Mutating a minibinder against a LytR/AlgR family response regulator

The target is a response regulator of the LytR/AlgR family from Tropicibacter naphthalenivorans.

Target sequence: MALSVEDHYVRITTTKGQELILMRLSDAVREVGDTPGAQVHRSHWVSYSQVTAARREGDRAILTLSDGQELPVSRANVAKIKEAGLLPR

Starting binder sequence: SRRARIRPLLRRLRRLVRRQRPKDPDVALMFSIIVRAFERQLRRARGRERRRVERAIEAHLRRFIAILEALNNQ

This is the structural model for those sequences.
């Protein structure tokens, strides 16, 4: 599953489709609870189960999701992705 | 009242989410997030905004129930 900010909405993406819900990303991230995943960018949260690949891009990174979508990992969030085992240390 | 109609729709949606969880955990998680967001909006909405929020939420709930009923029957 992925959560992305679009204006005042959060786009929730799964393998079965997408929903666009009027809410804040911070509220949506609070509700994911113990689901293995991370907020990887100010605009994106992703469950680790949806990540099929990850690559470094300078001091940042790019995640590839199961639907082929690519999401940016901001510099501040690369360490989380390394700790999760998605990138080499 | 609209709030009185919304409560049974929320309960039904929660039941459908529980039934979906073993079939597709990601879809179930998506609708769990949506239910929690709606509950938060219903608690916070005041005055004239409350009527607009309730109307929008009821329409979403009816659509989401239909989606989950179809998915649970596949």
């Amino acid at each position: 599953m992925a959560l992305s900010v679009e204006d005042h909405y959060v786009r929730i993406t799964t393998t079965k489709g997408q929903e666009l819900i009027l809410m804040r990303l911070s509220d949506a991230v609070r509700e994911v609870g113990d689901t293995p995943g991370a907020q990887v960018h100010r605009s994106h949260w992703v469950s680790y189960s949806q990540v099929t690949a990850a690559r470094r891009e300078g001091d940042r990174a790019i995640l590839t999701l199961s639907d082929g979508q690519e999401l940016p990992v901001s510099r501040a969030n690369v360490a989380k992705i390394k700790e999760a085992g998605l990138l080499p240390r | 009242s609209r709030r009185a109609r919304i409560r049974p729709l929320l309960r039904r949606l929660r039941r459908l989410v529980r039934r979906q969880r073993p079939k597709d955990p990601d879809v179930a998680l998506m609708f769990s997030i949506i239910v929690r967001a709606f509950e938060r909006q219903l608690r916070r909405a005041r005055g004239r905004e409350r009527r607009r929020v309730e109307r929008a939420i009821e329409a979403h709930l009816r659509r989401f129930i239909a989606i989950l009923e179809a998915l649970n029957n596949q």

Nothing here is measured in a lab: the structures and the effect of every mutation are computed predictions.

With the starting binder as the reference, what happens on mutating Leu13 to Met in its first helix? The modelled interaction gets weaker, and the mutation is dropped. Neither side chain keeps a contact with the target, so the contacts do not explain the loss. One possibility is that the branched leucine supports the binder's own fold better than the more flexible methionine.

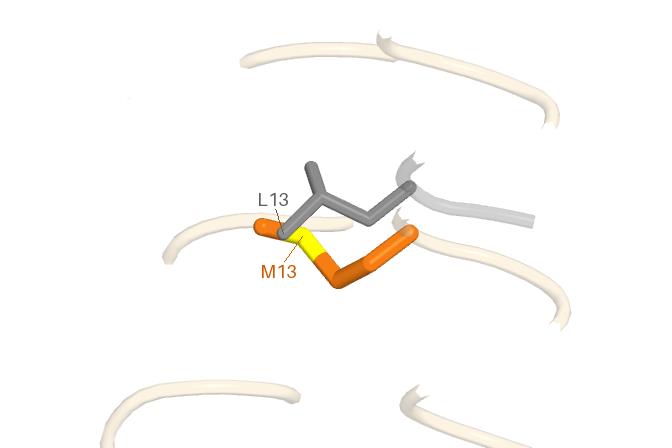
Binder Leu13 to Met, with the old side chain in gray and the new in orange; target residues are blue in close-ups, but none is near enough to appear here. Dashes in these pictures mark polar contacts in a single prediction; a bond that most other predictions lack is treated as absent in the text.

What does Asp26 to Ser do in the binder's second helix? It gives a far poorer predicted binder, so Asp26 stays. The aspartate hydrogen-bonds to the backbone of target Met1 and rests against target Thr14, whereas the serine mutant cannot be placed reliably on the target. Serine can also form hydrogen bonds, but it is shorter and uncharged, and it may lack the reach or charge to hold this one.

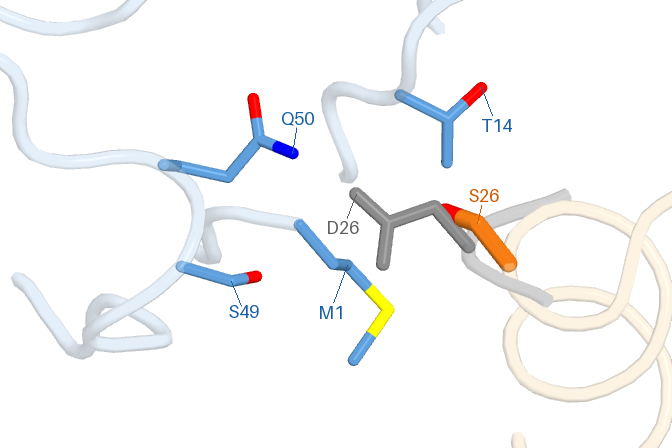
Binder Asp26 to Ser, with target Met1, Thr14, Ser49 and Gln50.

A turn further along that helix, how does Met30 to Thr fare? The modelled interaction becomes much weaker, and the reference is unchanged. Met30 lies across target Ile12, Thr14 and Glu19, all on strands. With threonine, the prediction settles on no dependable binding position. A short side chain that branches next to the backbone probably cannot cover the surface that methionine spans.

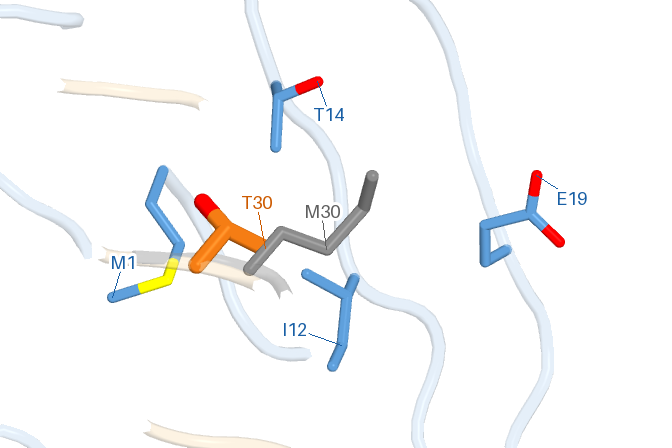
Binder Met30 to Thr, with target Met1, Ile12, Thr14 and Glu19.

What is the effect of Ile34 to Val, also in the second helix? Predicted binding falls sharply, and isoleucine is retained. Ile34 fits against target Ile12, Glu19 and Ile21, while the mutant's placement is too uncertain to read contacts from. Valine keeps the branching and the nonpolar character and is only one carbon smaller, which suggests that this patch needs to be filled closely.

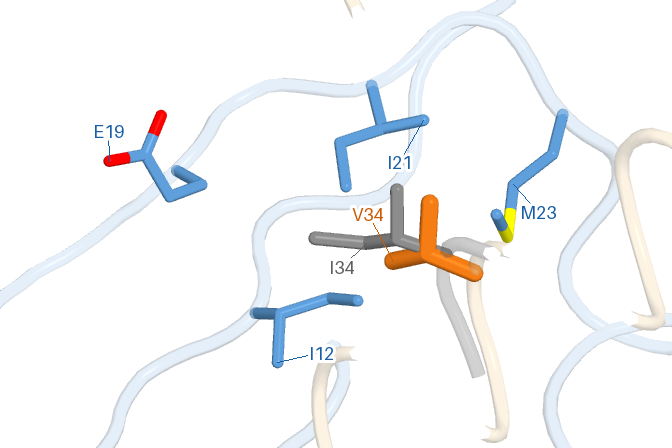
Binder Ile34 to Val, with target Ile12, Glu19, Ile21 and Met23.

How does the binder respond to Val27 to Glu, near the start of its second helix? It becomes a poorer predicted binder, and the mutant is set aside. Val27 leans on Lys16 in a target loop. Glutamate could in principle pair with that lysine, but it makes no lasting target contact, although binder Asp24 now nestles against Lys16. The likely lesson is that nonpolar contact with a lysine's long stem can be worth more than a nearby opposite charge.

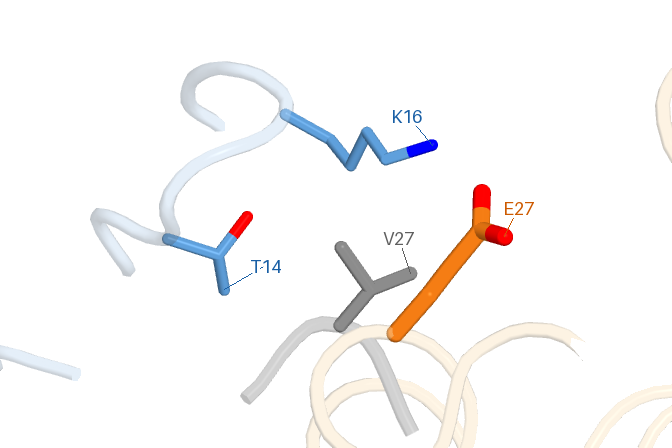
Binder Val27 to Glu, with target Thr14 and Lys16.

What follows from Ala37 to Tyr, further down the second helix? The modelled interaction is far weaker, so alanine remains. Its methyl group sits against target Met23, and no trustworthy complex emerges with tyrosine in its place. The helix probably passes too close to the target here to admit an aromatic ring.

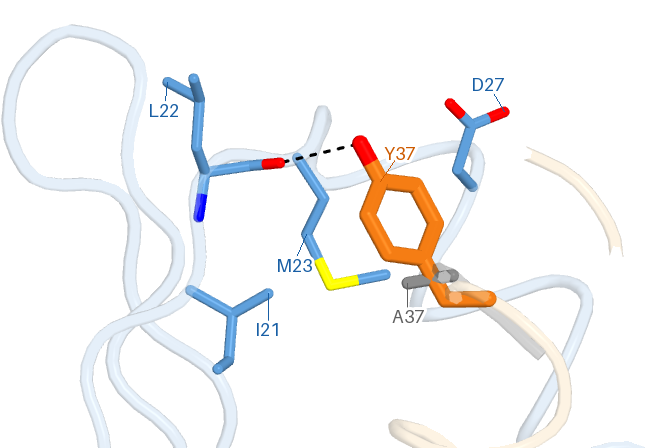
Binder Ala37 to Tyr, with target Ile21, Leu22, Met23 and Asp27.

What about Ala37 to Gly? This mutant is also a much poorer predicted binder and is discarded. Glycine removes the methyl group that meets target Met23, and the binder's position becomes uncertain. Avoiding bulk is evidently not enough. The lost contact and glycine's tendency to loosen a helix could both contribute.

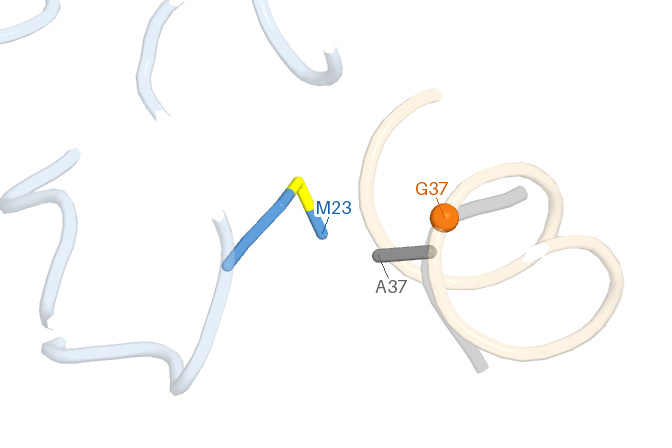
Binder Ala37 to Gly, with target Met23.

How does Ile34 to Leu compare with the reference? Its modelled interaction is much weaker, and Ile34 is kept. The original contacts with target Ile12, Glu19 and Ile21 give way to a complex with no well-defined arrangement. Leucine has the same atoms as isoleucine but branches one carbon further out, so shape appears to matter here as well as size.

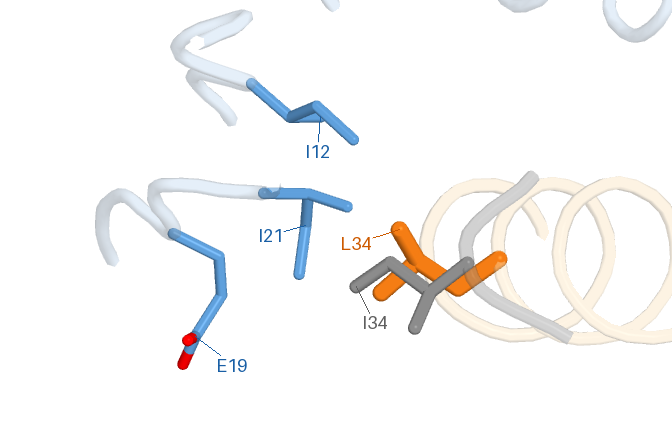
Binder Ile34 to Leu, with target Ile12, Glu19 and Ile21.

What comes of Leu29 to Lys in the second helix? Predicted binding drops steeply, leaving the reference as it is. Leu29 touches Met1 and Thr35, both in loop regions of the target, and the lysine mutant finds no convincing way to dock. Putting a charge into this largely nonpolar contact would plausibly strip it of water without offering it a partner.

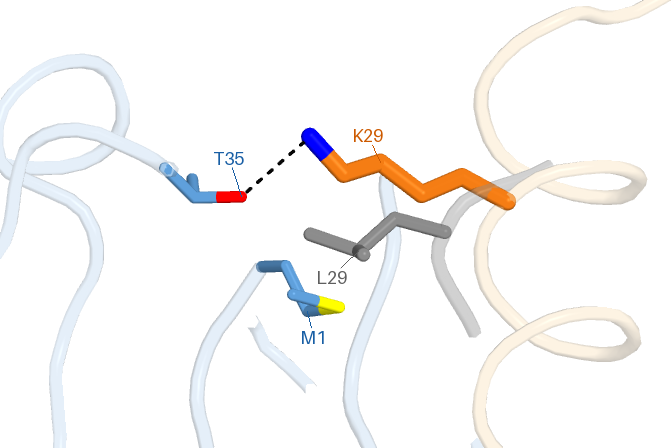
Binder Leu29 to Lys, with target Met1 and Thr35.

In the binder's third helix, what does Phe64 to Met do? It weakens the modelled interaction and is not carried forward. The phenylalanine ring rests on target Glu19 and Ile21, while methionine holds no consistent contact. The salt bridge between binder Asp24 and target Lys16 also disappears. A broad, rigid ring seems to sit on this strand surface better than a flexible chain does.

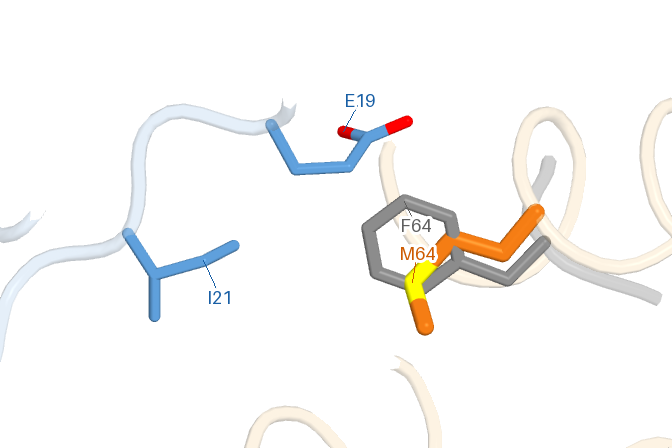
Binder Phe64 to Met, with target Glu19 and Ile21.

Back in the second helix, how does Met30 to Tyr turn out? The result is a far poorer predicted binder, so methionine stays. With tyrosine, there is no reliable structure to compare with methionine's fit on target Ile12, Thr14 and Glu19. Since both the shorter threonine and the bulkier tyrosine lose heavily, the site probably suits a slim side chain that can bend to its contour.

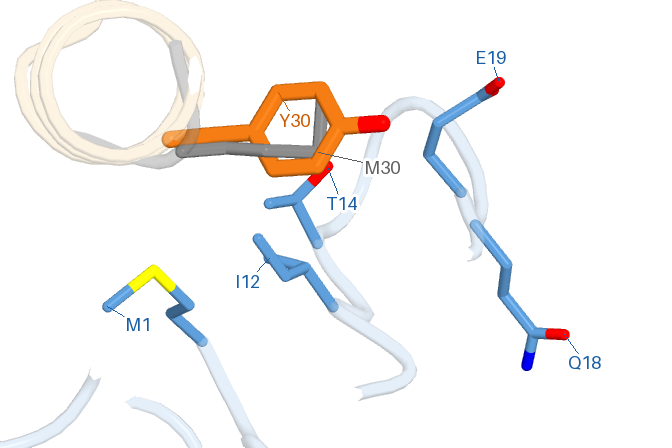
Binder Met30 to Tyr, with target Met1, Ile12, Thr14, Gln18 and Glu19.

What happens with Ile34 to Asn? The modelled interaction weakens greatly, and the mutant is rejected. A polar amide replaces the hydrocarbon that meets target Ile12, Glu19 and Ile21, and the binding geometry is left unresolved. Polarity may add to the cost, but valine and leucine lose too, so the shared explanation is more likely the loss of isoleucine's exact shape.

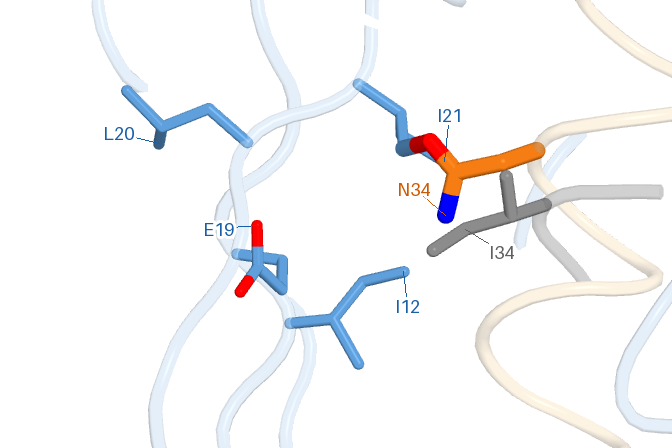
Binder Ile34 to Asn, with target Ile12, Glu19, Leu20 and Ile21.

Where does Leu29 to Asn leave the binder? It is predicted to bind much more weakly, and leucine is retained. Asparagine is close to leucine in size, yet the mutant has no dependable placement to replace the one that brings Leu29 against target Met1 and Thr35. Together with the lysine result, this points to a need for nonpolar surface, since even a neutral polar group fares badly.

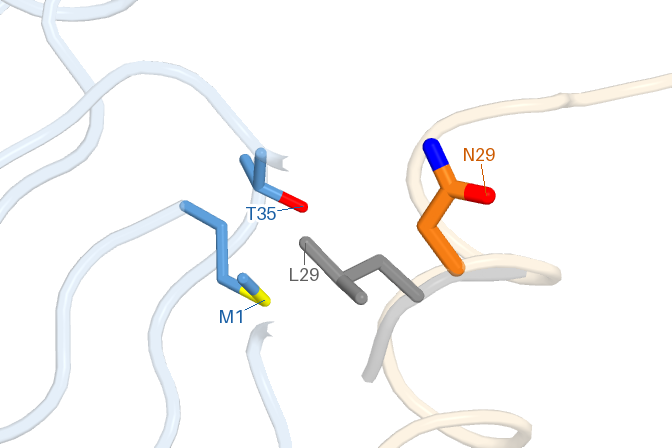
Binder Leu29 to Asn, with target Met1 and Thr35.

What is the outcome of Met30 to Arg? The modelled interaction is much weaker, and the reference stands. Arginine is long and flexible and might have paired with target Glu19, but the prediction yields no credible bound arrangement. Methionine also covers target Ile12 and Thr14, where a large charged group is probably a poor fit.

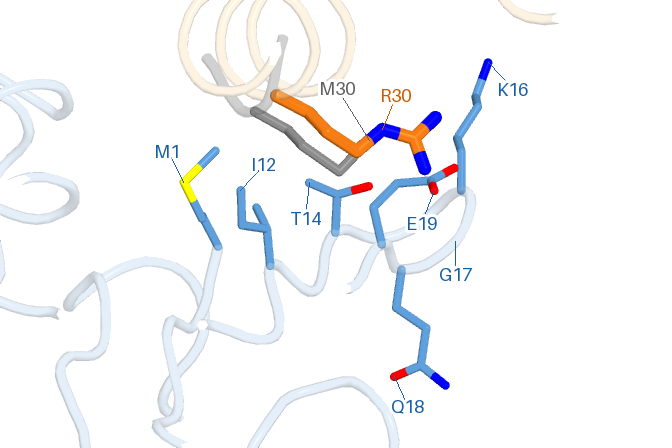
Binder Met30 to Arg, with nearby target residues including Ile12, Thr14, Lys16 and Glu19.

How does Ser32 to Lys, in the second helix, affect the complex? The modelled interaction gets stronger, and this mutant becomes the reference. Serine has no regular contact with the target, whereas lysine just grazes Glu31 on a target helix. Elsewhere, binder Phe64 loses its contact with target Ile21. So light a touch explains the gain only in part. Attraction to the glutamate may help, as may lysine's greater tendency to form a helix.

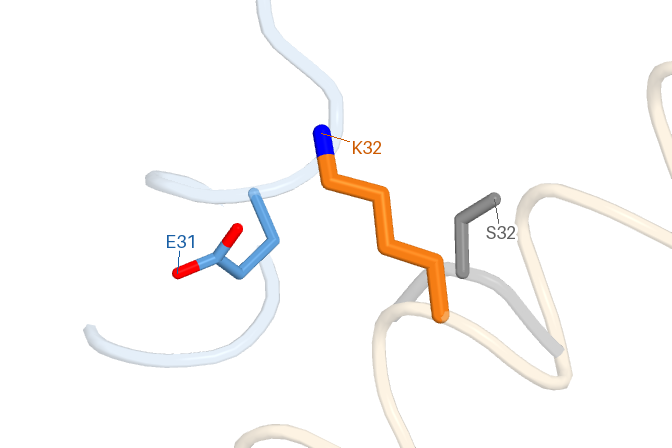
Binder Ser32 to Lys, with target Glu31.

With Lys32 in place, what does Ala37 to Val do? It makes a far poorer predicted binder, so Ala37 is kept. Valine still meets target Met23, but the surrounding contacts shift. Binder Ile33 leaves target Ile12 and Met23 and picks up Glu31, and binder Leu29 loses the contact it has with target Val32 in the current reference. New contacts from binder Asp26 to target Met1 and from binder Arg40 to target Arg30 do not compensate. The extra bulk seems to nudge the helix out of its seat, and with the tyrosine and glycine results this suggests a space that fits just a methyl group.

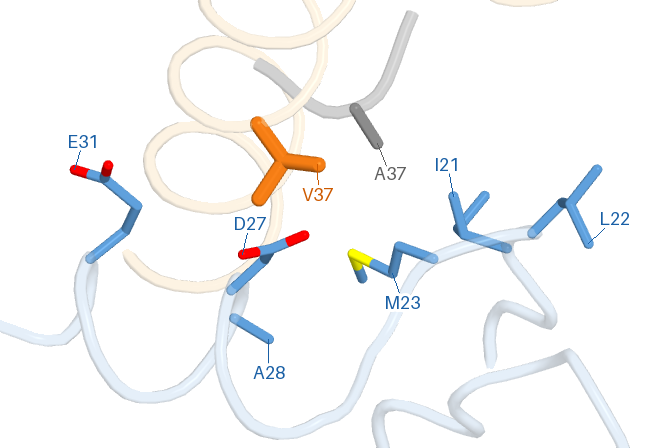
Binder Ala37 to Val, with target Ile21, Leu22, Met23, Asp27, Ala28 and Glu31.

What about Pro22 to Arg, at the end of the binder's first helix? Predicted binding is essentially unchanged, and the mutation is not adopted. Neither residue stays in touch with the target. Elsewhere, binder Asp26 gains a contact with target Met1 and a hydrogen bond to target Gln50, and binder Arg40 forms a salt bridge with target Glu31. Added contacts in a model therefore need not mean a stronger predicted interaction.

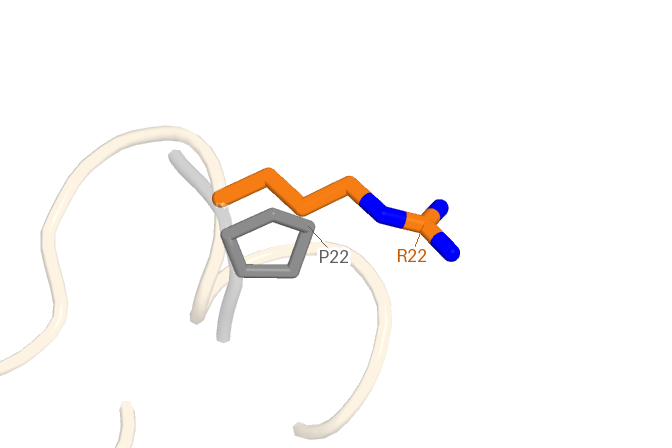
Binder Pro22 to Arg, with no target residue near enough to be drawn.

What results from Ile67 to Lys in the third helix? The mutant is a better predicted binder and takes over as the reference. Isoleucine only brushes target Glu19, while lysine forms a salt bridge with it. The gain probably comes from replacing a little-used nonpolar side chain with one whose reach and charge suit the glutamate, which also pairs with binder Arg63.

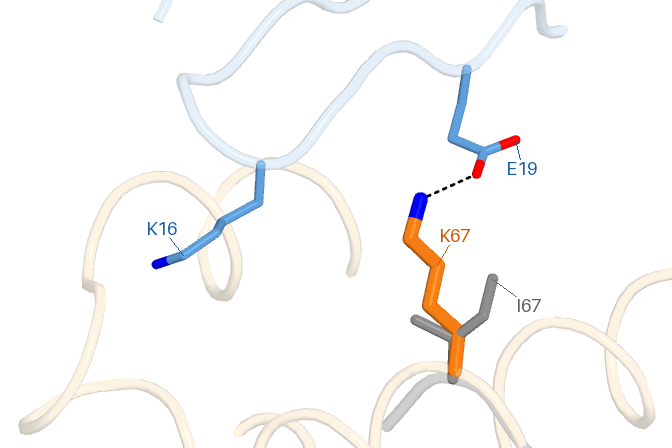
Binder Ile67 to Lys, with target Lys16 and Glu19.

The best design overall carries Ser32 to Lys and Ile67 to Lys. It is a far better predicted binder than the starting sequence, and its interface is modelled with confidence.

Final binder sequence: SRRARIRPLLRRLRRLVRRQRPKDPDVALMFKIIVRAFERQLRRARGRERRRVERAIEAHLRRFIAKLEALNNQ

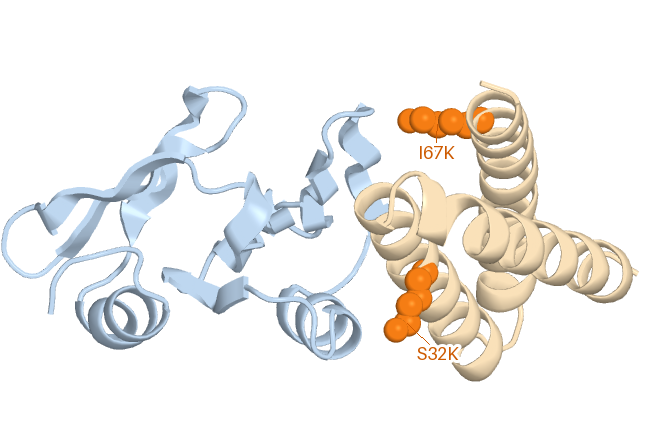
The final complex, with the target in pale blue, the binder in pale orange, and binder Lys32 and Lys67 as orange spheres.

Against this target, the predictions favor a closely fitted nonpolar face on the binder's second helix. Leu29 supplies nonpolar surface to target Met1, Val32 and Thr35. Met30 lays a slim, flexible chain over target Ile12, Thr14 and Glu19. Ile34 brings its particular branching to target Glu19 and Ile21, and Ala37 offers just a methyl group to target Met23. Ile33, though never mutated here, sits amid this face against target Met1, Ile12, Met23 and Ala28. Beside it, the predictions prefer binder Val27 against target Lys16 and the ring of binder Phe64 against target Glu19.

Around that core, the predictions favor matching polar groups: binder Asp26 at the backbone of target Met1, Lys32 near target Glu31, and Lys67 paired with target Glu19. The final model also has salt bridges from binder Asp24, Arg36, Arg40 and Arg63 to target Lys16, Glu31, Asp27 and Glu19 respectively, and a hydrogen bond from binder Gln41 to the backbone of target Leu22, although no mutant tests these residues directly.

The changes to avoid, by these predictions, are polar or charged groups on the nonpolar face, a shorter neutral residue in place of Asp26, and altered size or shape at binder positions 30, 34 and 37. The predicted gains come from leaving that core intact and adding positive charge at little-used positions next to the target's glutamates.